The target is a YlbF family regulator from a Bacillota bacterium.

Target sequence: MNEKTLKSLNEFLIALNNDERIIELKKKEENLSSKEVEELSRKMNLASSLYEEDLSRYGFSSPLSIENRKKLHKAKLELDSNENVKEYMQSYLKVKELYSKIDEIIFSSFRNKDKYKC

Starting binder sequence: SREDLEALLLLAKIVGKAWERHNKRYFQLSGGGASARKARQYEKFHKERIKKFEKLIEKLEKKEQ

This is the structural model for those sequences.
């Protein structure tokens, strides 16, 4: 790989790491480290594990599986209502969109070369 | 050029790994829902896409020789 191409790649990676959306996501991730968010996350993950276990043992329609699904839903709503979690989710979606656009640009370049081979 | 395609493939690999790192925190908050399953499928599709383009580059190298 020639020096000019490597330089351009490195400049793009530096610009990507300095992108405002990436910086914001890292900042919002730090805000998730509160005791409140950790407890909400633990409660939701425990409920998820219990539901998956009961679903496997007793089936979707059992009274225990139905009750545990309700508990999971409630725990998820409590977690999603946390302001720091909301801000994180908004920031995550922006970064997901950014990476999707970068991936489509890269894939488009390979698609054009693939057409010539067909 | 083939060198430019090789650089784009390397970039796709770096972006894919960064995406996977960001997804770790997202999975902790998702509780195994449909959104988490779609995100894991998307990671899988990206890996398959990368393998396809590695083969394309290999074909281009052989044709030029």
């Amino acid at each position: 790989m020639n020096e000019k191409t490597l330089k351009s790649l490195n400049e793009f990676l530096i610009a990507l790491n300095n992108d405002e959306r990436i910086i914001e996501l890292k900042k919002k991730e730090e805000n998730l480290s509160s005791k409140e968010v950790e407890e909400l996350s633990r409660k939701m993950n425990l409920a998820s594990s219990l539901y998956e276990e009961d679903l496997s043992r007793y089936g979707f329609s059992s009274p225990l599986s139905i009750e545990n699904r309700k508990k999971l839903h409630k725990a998820k709503l409590e977690l999603d209502s946390n302001e720091n979690v909301k801000e994180y989710m908004q920031s995550y979606l922006k970064v997901k969109e950014l990476y999707s656009k970068i991936d489509e640009i890269i894939f488009s370049s390979f698609r054009n070369k693939d057409k010539y081979k067909c | 050029s083939r060198e430019d395609l090789e650089a784009l493939l390397l970039l796709a690999k770096i972006v894919g790994k960064a995406w996977e790192r960001h997804n770790k925190r997202y999975f902790q908050l998702s509780g195994g829902g449909a959104s988490a399953r779609k995100a894991r499928q998307y990671e899988k599709f990206h890996k398959e896409r990368i393998k396809k383009f590695e083969k394309l580059i290999e074909k281009l190298e052989k044709k030029e020789q």

Nothing here is measured experimentally: all structures and effects on binding are computational predictions.

## Mutant 1

What do A7G, L11R and Y26I do in the binder's first helix? Predicted affinity falls. Leu11 nestles against the target's Leu9, Phe12 and Ile106; arginine keeps only Phe12, adding a hydrogen bond to Ser8. Gly7 loses target Met1, and Ile26 loses a backbone hydrogen bond with target Tyr88. A charge in a greasy patch may be costly, but no replacement is isolated.

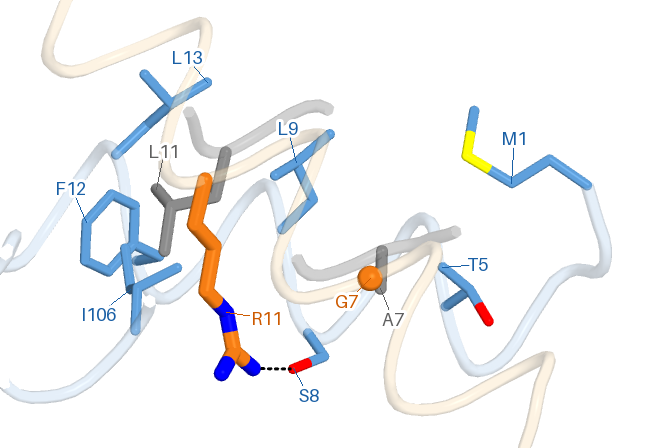
L11R and A7G near target Met1, Leu9, Phe12 and Ile106, with old side chains gray, new ones orange and target residues blue. Throughout, dashed lines are the polar contacts of just the one model drawn; only those that persist from model to model count as bonds in the text.

## Mutant 2

How does W19R fare? The modelled interaction gets stronger. Tryptophan lies against the target's Lys96 and Tyr99. Arginine keeps Tyr99, hydrogen-bonds to Ser100 and forms a salt bridge with Asp103, so a positive charge seems to suit this spot. This mutant becomes the baseline.

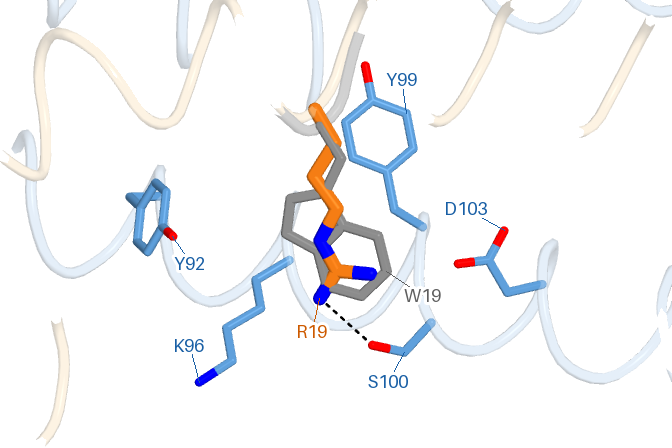
W19R with target Lys96, Tyr99, Ser100 and Asp103.

## Mutant 3

What happens with Y26V? It scores below the baseline. Valine still touches the target's Met89 and Tyr92 but loses both packing and a backbone hydrogen bond with Tyr88. A short, branched side chain probably fills this site less well than a ring.

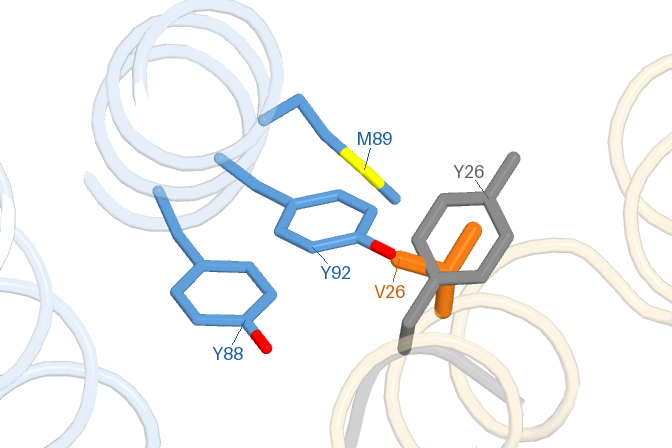
Y26V with target Tyr88, Met89 and Tyr92.

## Mutant 4

What about H22Q, L29R and S30A together? Predicted affinity falls sharply. Leu29 sits among the target's Leu32, Leu79, Tyr88 and Met89, of which arginine retains only Leu32. Gln22 loses hydrogen bonds to target Glu29 and Tyr99, while Ala30 picks up Tyr88. Disrupting the leucine's hydrophobic cluster is a plausible cause.

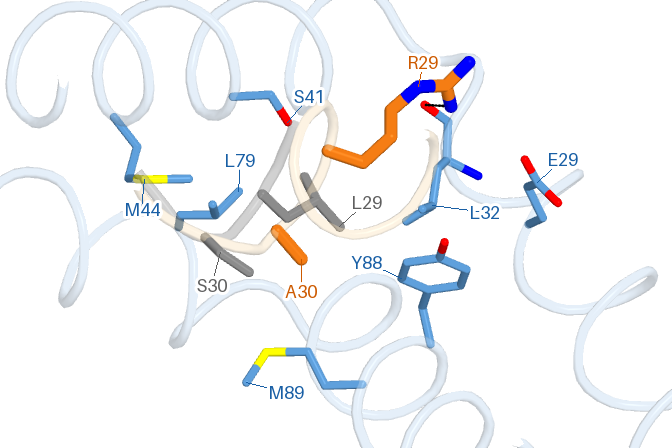
L29R and S30A with target Leu32, Leu79, Tyr88 and Met89.

## Mutant 5

Does K59R, in the second helix, matter? It is predicted to be neutral. Lysine has no lasting contact with the target; arginine pairs with its Asp114 but also approaches the positive Lys117. Attraction and repulsion may cancel, and the baseline stands.

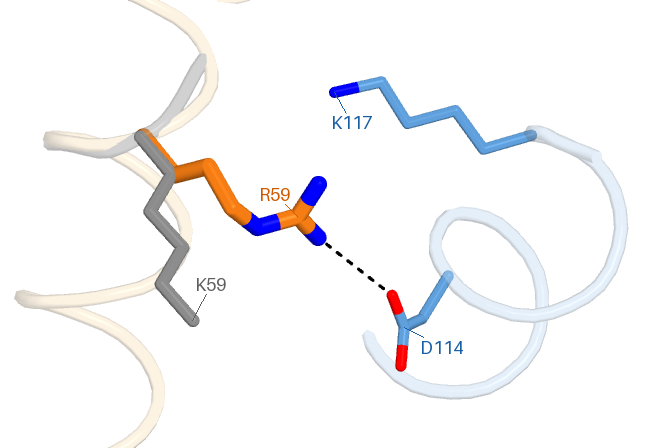
K59R with target Asp114 and Lys117.

## Mutant 6

What does the charge reversal R49E do? It is expected to enhance affinity. Both side chains rest on the target's Phe107, but glutamate adds a salt bridge with Arg111, a likely source of the gain. Binder His46 also gains a hydrogen bond to target Asp103. R49E joins W19R in the baseline.

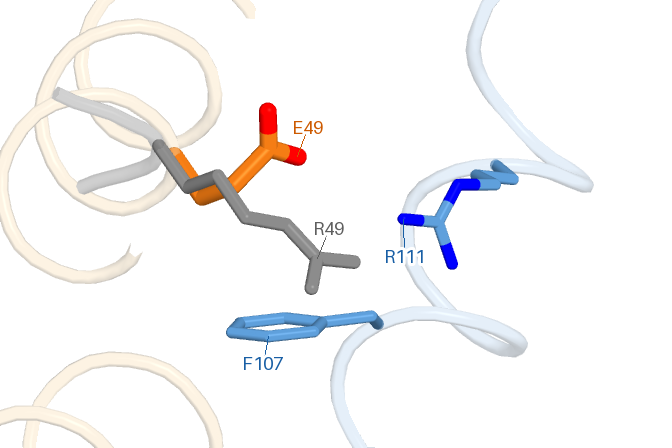
R49E with target Phe107 and Arg111.

## Mutant 7

How do E6G, H22N and R25E fare? The modelled interaction gets much weaker. Asn22 gives up histidine's packing on the target's Leu25 and Tyr99 and its hydrogen bond to Glu29. Contacts at binder positions 6 and 25 hold, though glycine may loosen the helix and Glu25 may repel target Glu29.

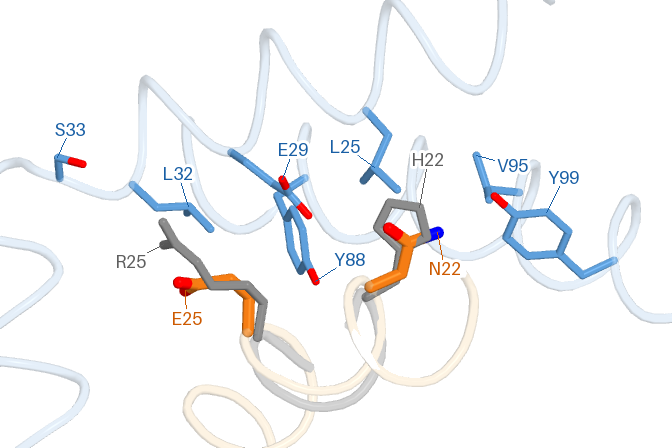
H22N and R25E with target Leu25, Glu29, Tyr88 and Tyr99.

## Mutant 8

What follows from L10V, R19Y and F53W? This mutant scores far below the baseline. Tyr19 keeps the target's Tyr99 but forfeits the Asp103 salt bridge. Val10 still meets target Leu9, and Trp53 adds Ile106 to its neighbours Phe107 and Phe110. The lost charge pair may contribute, as may crowding by tryptophan.

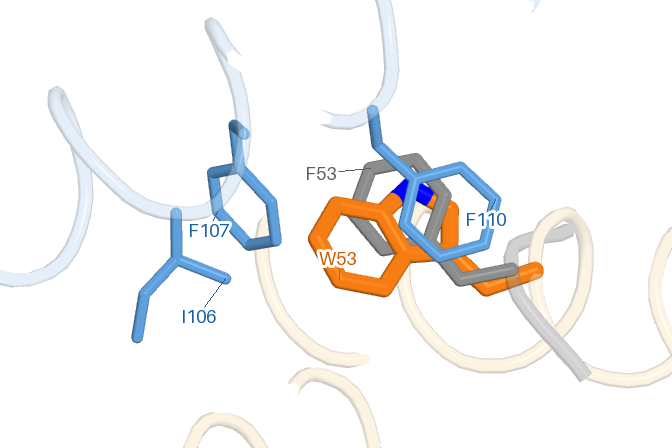
F53W with target Ile106, Phe107 and Phe110.

## Mutant 9

What is the effect of L11I, R25V and K59R? Predicted affinity rises. Ile11 preserves leucine's contacts with the target's Leu9, Phe12 and Ile106. Val25 keeps target Tyr88 and adds packing on Glu29, while Arg59 reaches Asp114 and Lys117. Since K59R alone was predicted neutral earlier, the other replacements may matter more. All three enter the baseline.

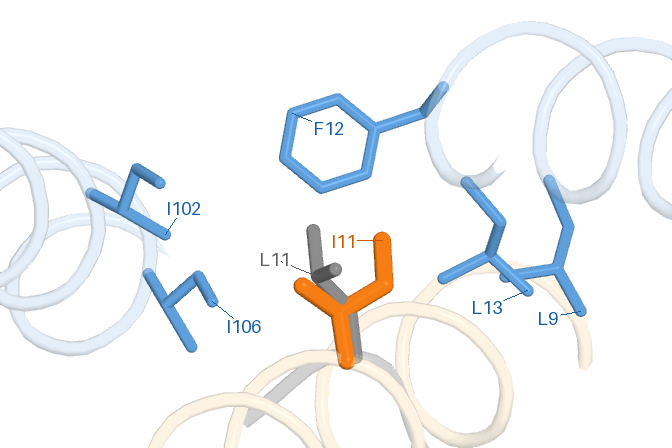
L11I with target Leu9, Phe12 and Ile106.

## Mutant 10

How does L5Q compare? It is expected to reduce affinity greatly. Leucine lies against the target's Phe110 and Lys113, whereas glutamine leaves the ring and only grazes the lysine. A polar amide is probably poor cover for this aromatic surface.

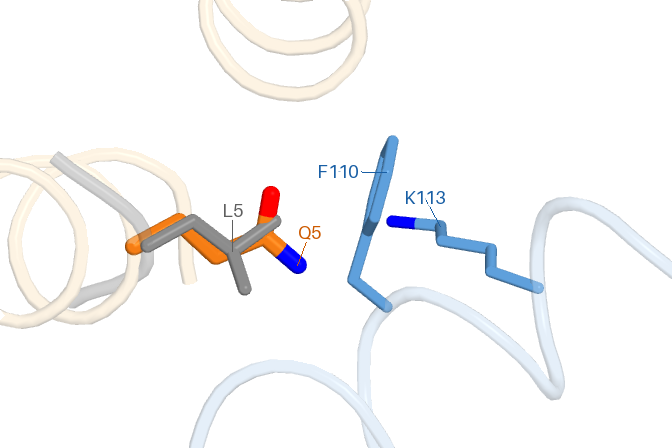
L5Q with target Phe110 and Lys113.

## Mutant 11

Does F27I make a difference? It is predicted to be deleterious. Phenylalanine only brushes the target's Asn45, and isoleucine makes no regular contact. Nearby, binder Gln28 and Leu29 lose backbone hydrogen bonds to target Ser41 and Lys76, so the ring may help position the end of the first helix.

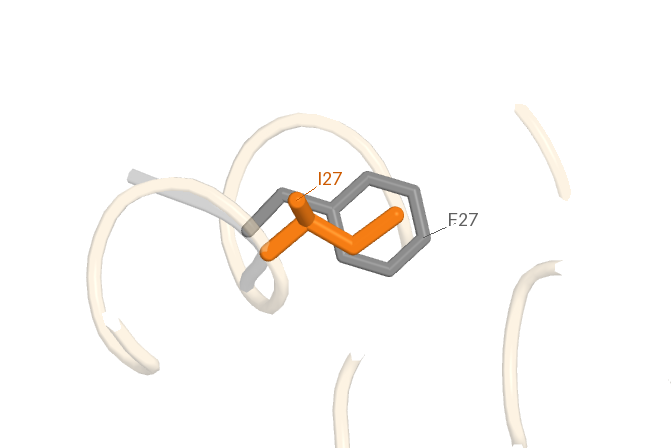
F27I, with no target residue close enough to be drawn.

## Mutant 12

What comes of D4V, A18G and A36P? Predicted affinity drops steeply. Val4 cannot keep aspartate's hydrogen bond to the target's Thr5, and Gly18 loses most of alanine's contact with Tyr99. Position 36 stays clear of the target, but proline, like glycine, can destabilize a helix. Their shares cannot be separated.

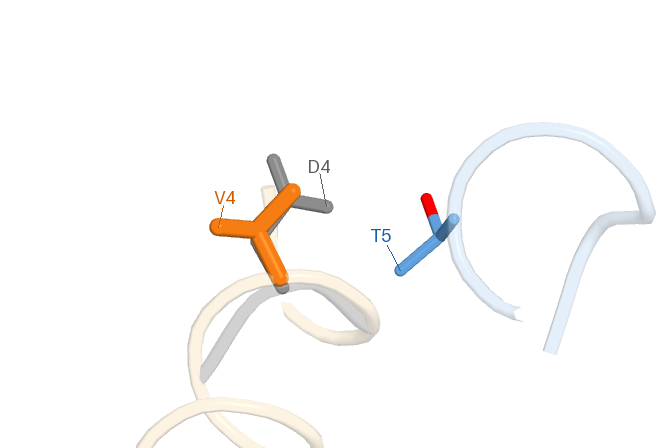
D4V with target Thr5.

## Mutant 13

What does H22Q do alone? The mutant scores about level with the baseline, which is retained. Glutamine preserves packing on the target's Leu25 and Tyr99 without histidine's hydrogen bond to Glu29, suggesting that this bond is dispensable.

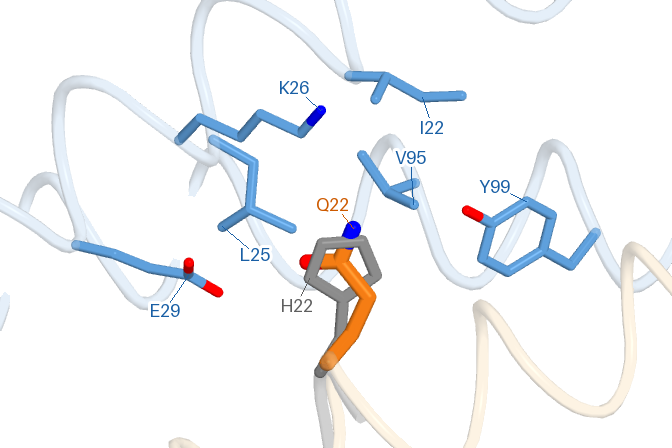
H22Q with target Leu25, Glu29 and Tyr99.

## Mutant 14

And if E3D, H22Q and Y26V are combined? The modelled interaction weakens greatly. Asp3 keeps glutamate's hydrogen bonds to the target's Asn2, and Gln22 trades target Tyr99 and Glu29 for Tyr92. Val26 loses target Tyr88 and Met89. The single replacements point toward Y26V, though it may not explain the whole drop.

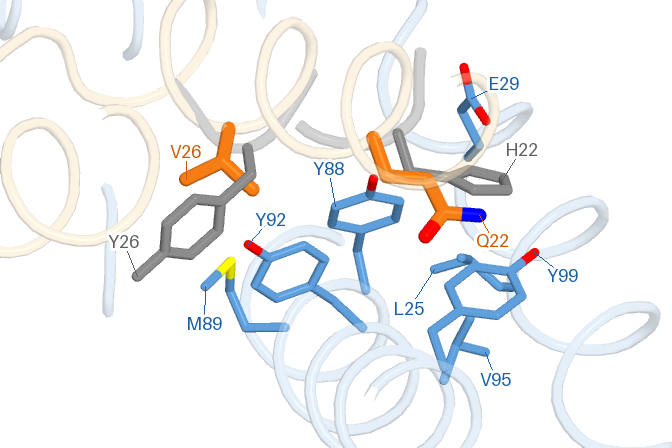
H22Q and Y26V with target Leu25, Tyr88, Met89, Tyr92 and Tyr99.

## Mutant 15

What happens with N23H? It scores far below the baseline. Asparagine hydrogen-bonds to the target's Tyr92, while histidine finds no stable partner. Binder Arg19 also ends up near the like-charged target Lys96, and binder Leu5 loses its packing. The small amide may help seat the whole helix.

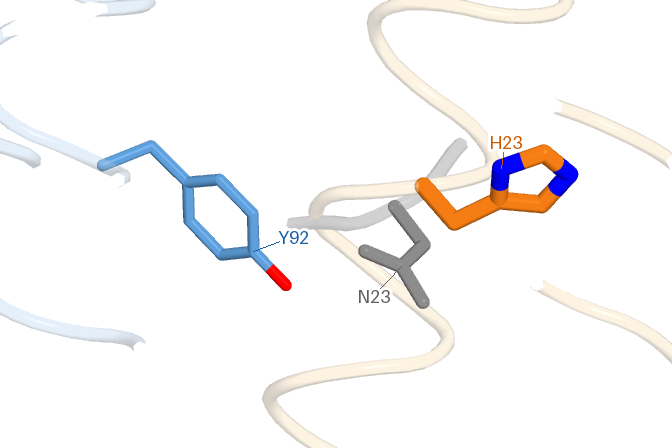
N23H with target Tyr92.

## Mutant 16

How does E49P fare? It is predicted to be strongly deleterious. Proline touches the target's Phe107 just as glutamate does, so local packing does not explain the result. Proline lacks both the charge and a backbone NH, and may distort the second helix.

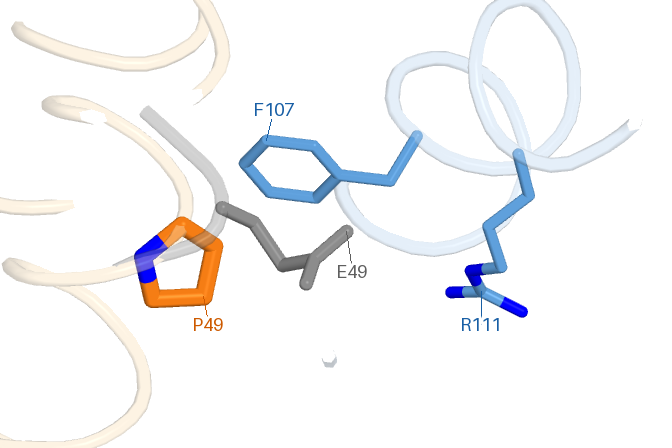
E49P with target Phe107 and Arg111.

## Mutant 17

What do V15F, S30D and Y42I bring? Predicted affinity falls. Phe15 adds the target's Asp103 to valine's contacts with Tyr99 and Ile102, and Asp30 gains a salt bridge with Lys76. However, Ile42 loses tyrosine's hydrogen bond to Asp103, and binder Leu8 and Ile11 leave target Ile106. The bulkier Phe15 may push the helix away.

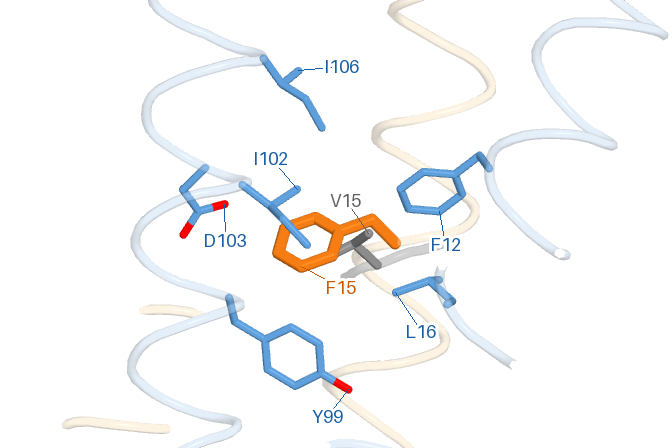
V15F with target Tyr99, Ile102, Asp103 and Ile106.

## Mutant 18

What about L5F, L9I and H22Q? Together they are expected to reduce affinity. Phe5 keeps the target's Phe110 but loses Lys113, and Ile9 meets Phe110 more fully than leucine does. Gln22 again exchanges target Tyr99 and Glu29 for Tyr92. As H22Q alone is predicted neutral, the fit around Phe110 may be responsible.

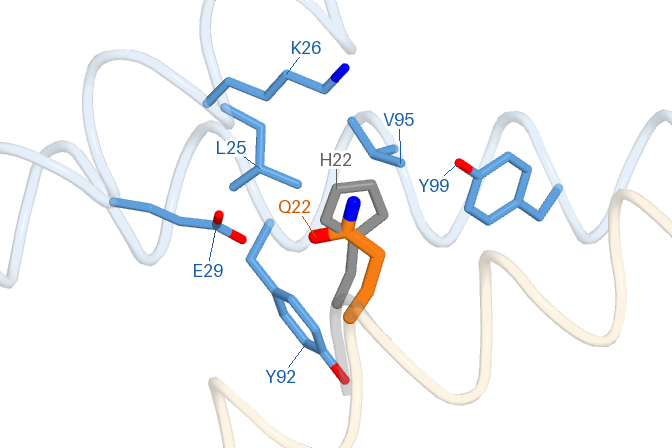
H22Q with target Leu25, Glu29, Tyr92 and Tyr99.

## Mutant 19

How do L9F, I14M and E49Y compare? The mutant scores far below the baseline. Beforehand, binder Leu9 skims target Phe110, Ile14 touches Leu13, and Glu49 rests on Phe107. The mutant cannot be placed on the target with confidence, so contacts offer no explanation.

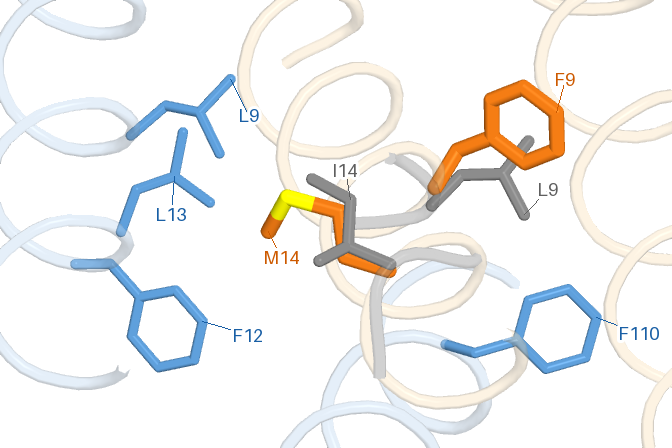
I14M and L9F with target Leu9, Phe12, Leu13 and Phe110.

## What the predictions favor

The best design is mutant 9, carrying L11I, W19R, R25V, R49E and K59R. It scores far above the starting binder, with a confidently modelled interface.

Final binder sequence: SREDLEALLLIAKIVGKARERHNKVYFQLSGGGASARKARQYEKFHKEEIKKFEKLIERLEKKEQ

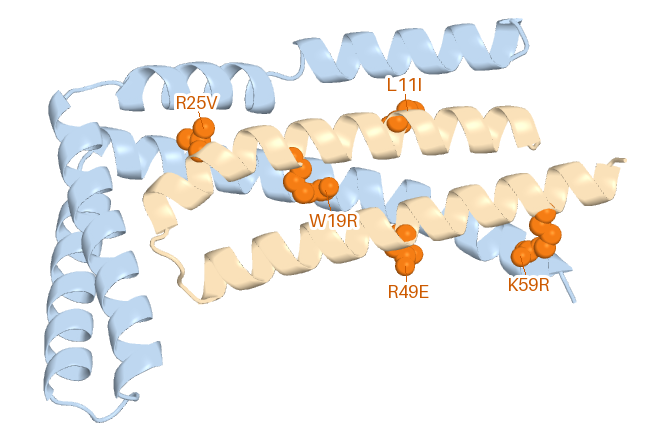
The whole final complex, with the target pale blue, the binder pale orange and side chains that differ from the start as orange spheres.

The predictions favor a hydrophobic face along the binder's first helix: Leu5 against target Phe110, isoleucine or leucine at 11 against Leu9, Phe12 and Ile106, Val15 against Tyr99 and Ile102, and Tyr26 and Leu29 around Tyr88 and Met89. In the second helix, Phe53 covers target Phe107 and Phe110. Binder Phe27 is worth keeping despite its minimal contact.

Polar groups are favored where they have suitable partners: binder Arg19 with target Asp103, and Asn23 with Tyr92. Glutamate is preferred at 49, although its salt bridge to target Arg111 is not seen in the final model. Position 22 accepts histidine or glutamine, and 59 lysine or arginine.

Avoid glutamine at 5, histidine at 23, valine at 26, isoleucine at 27 and proline at 49, each predicted to weaken binding on its own. Arginine at 11 or 29 and new glycines in the first helix also look unfavorable, though that evidence comes only from combined replacements.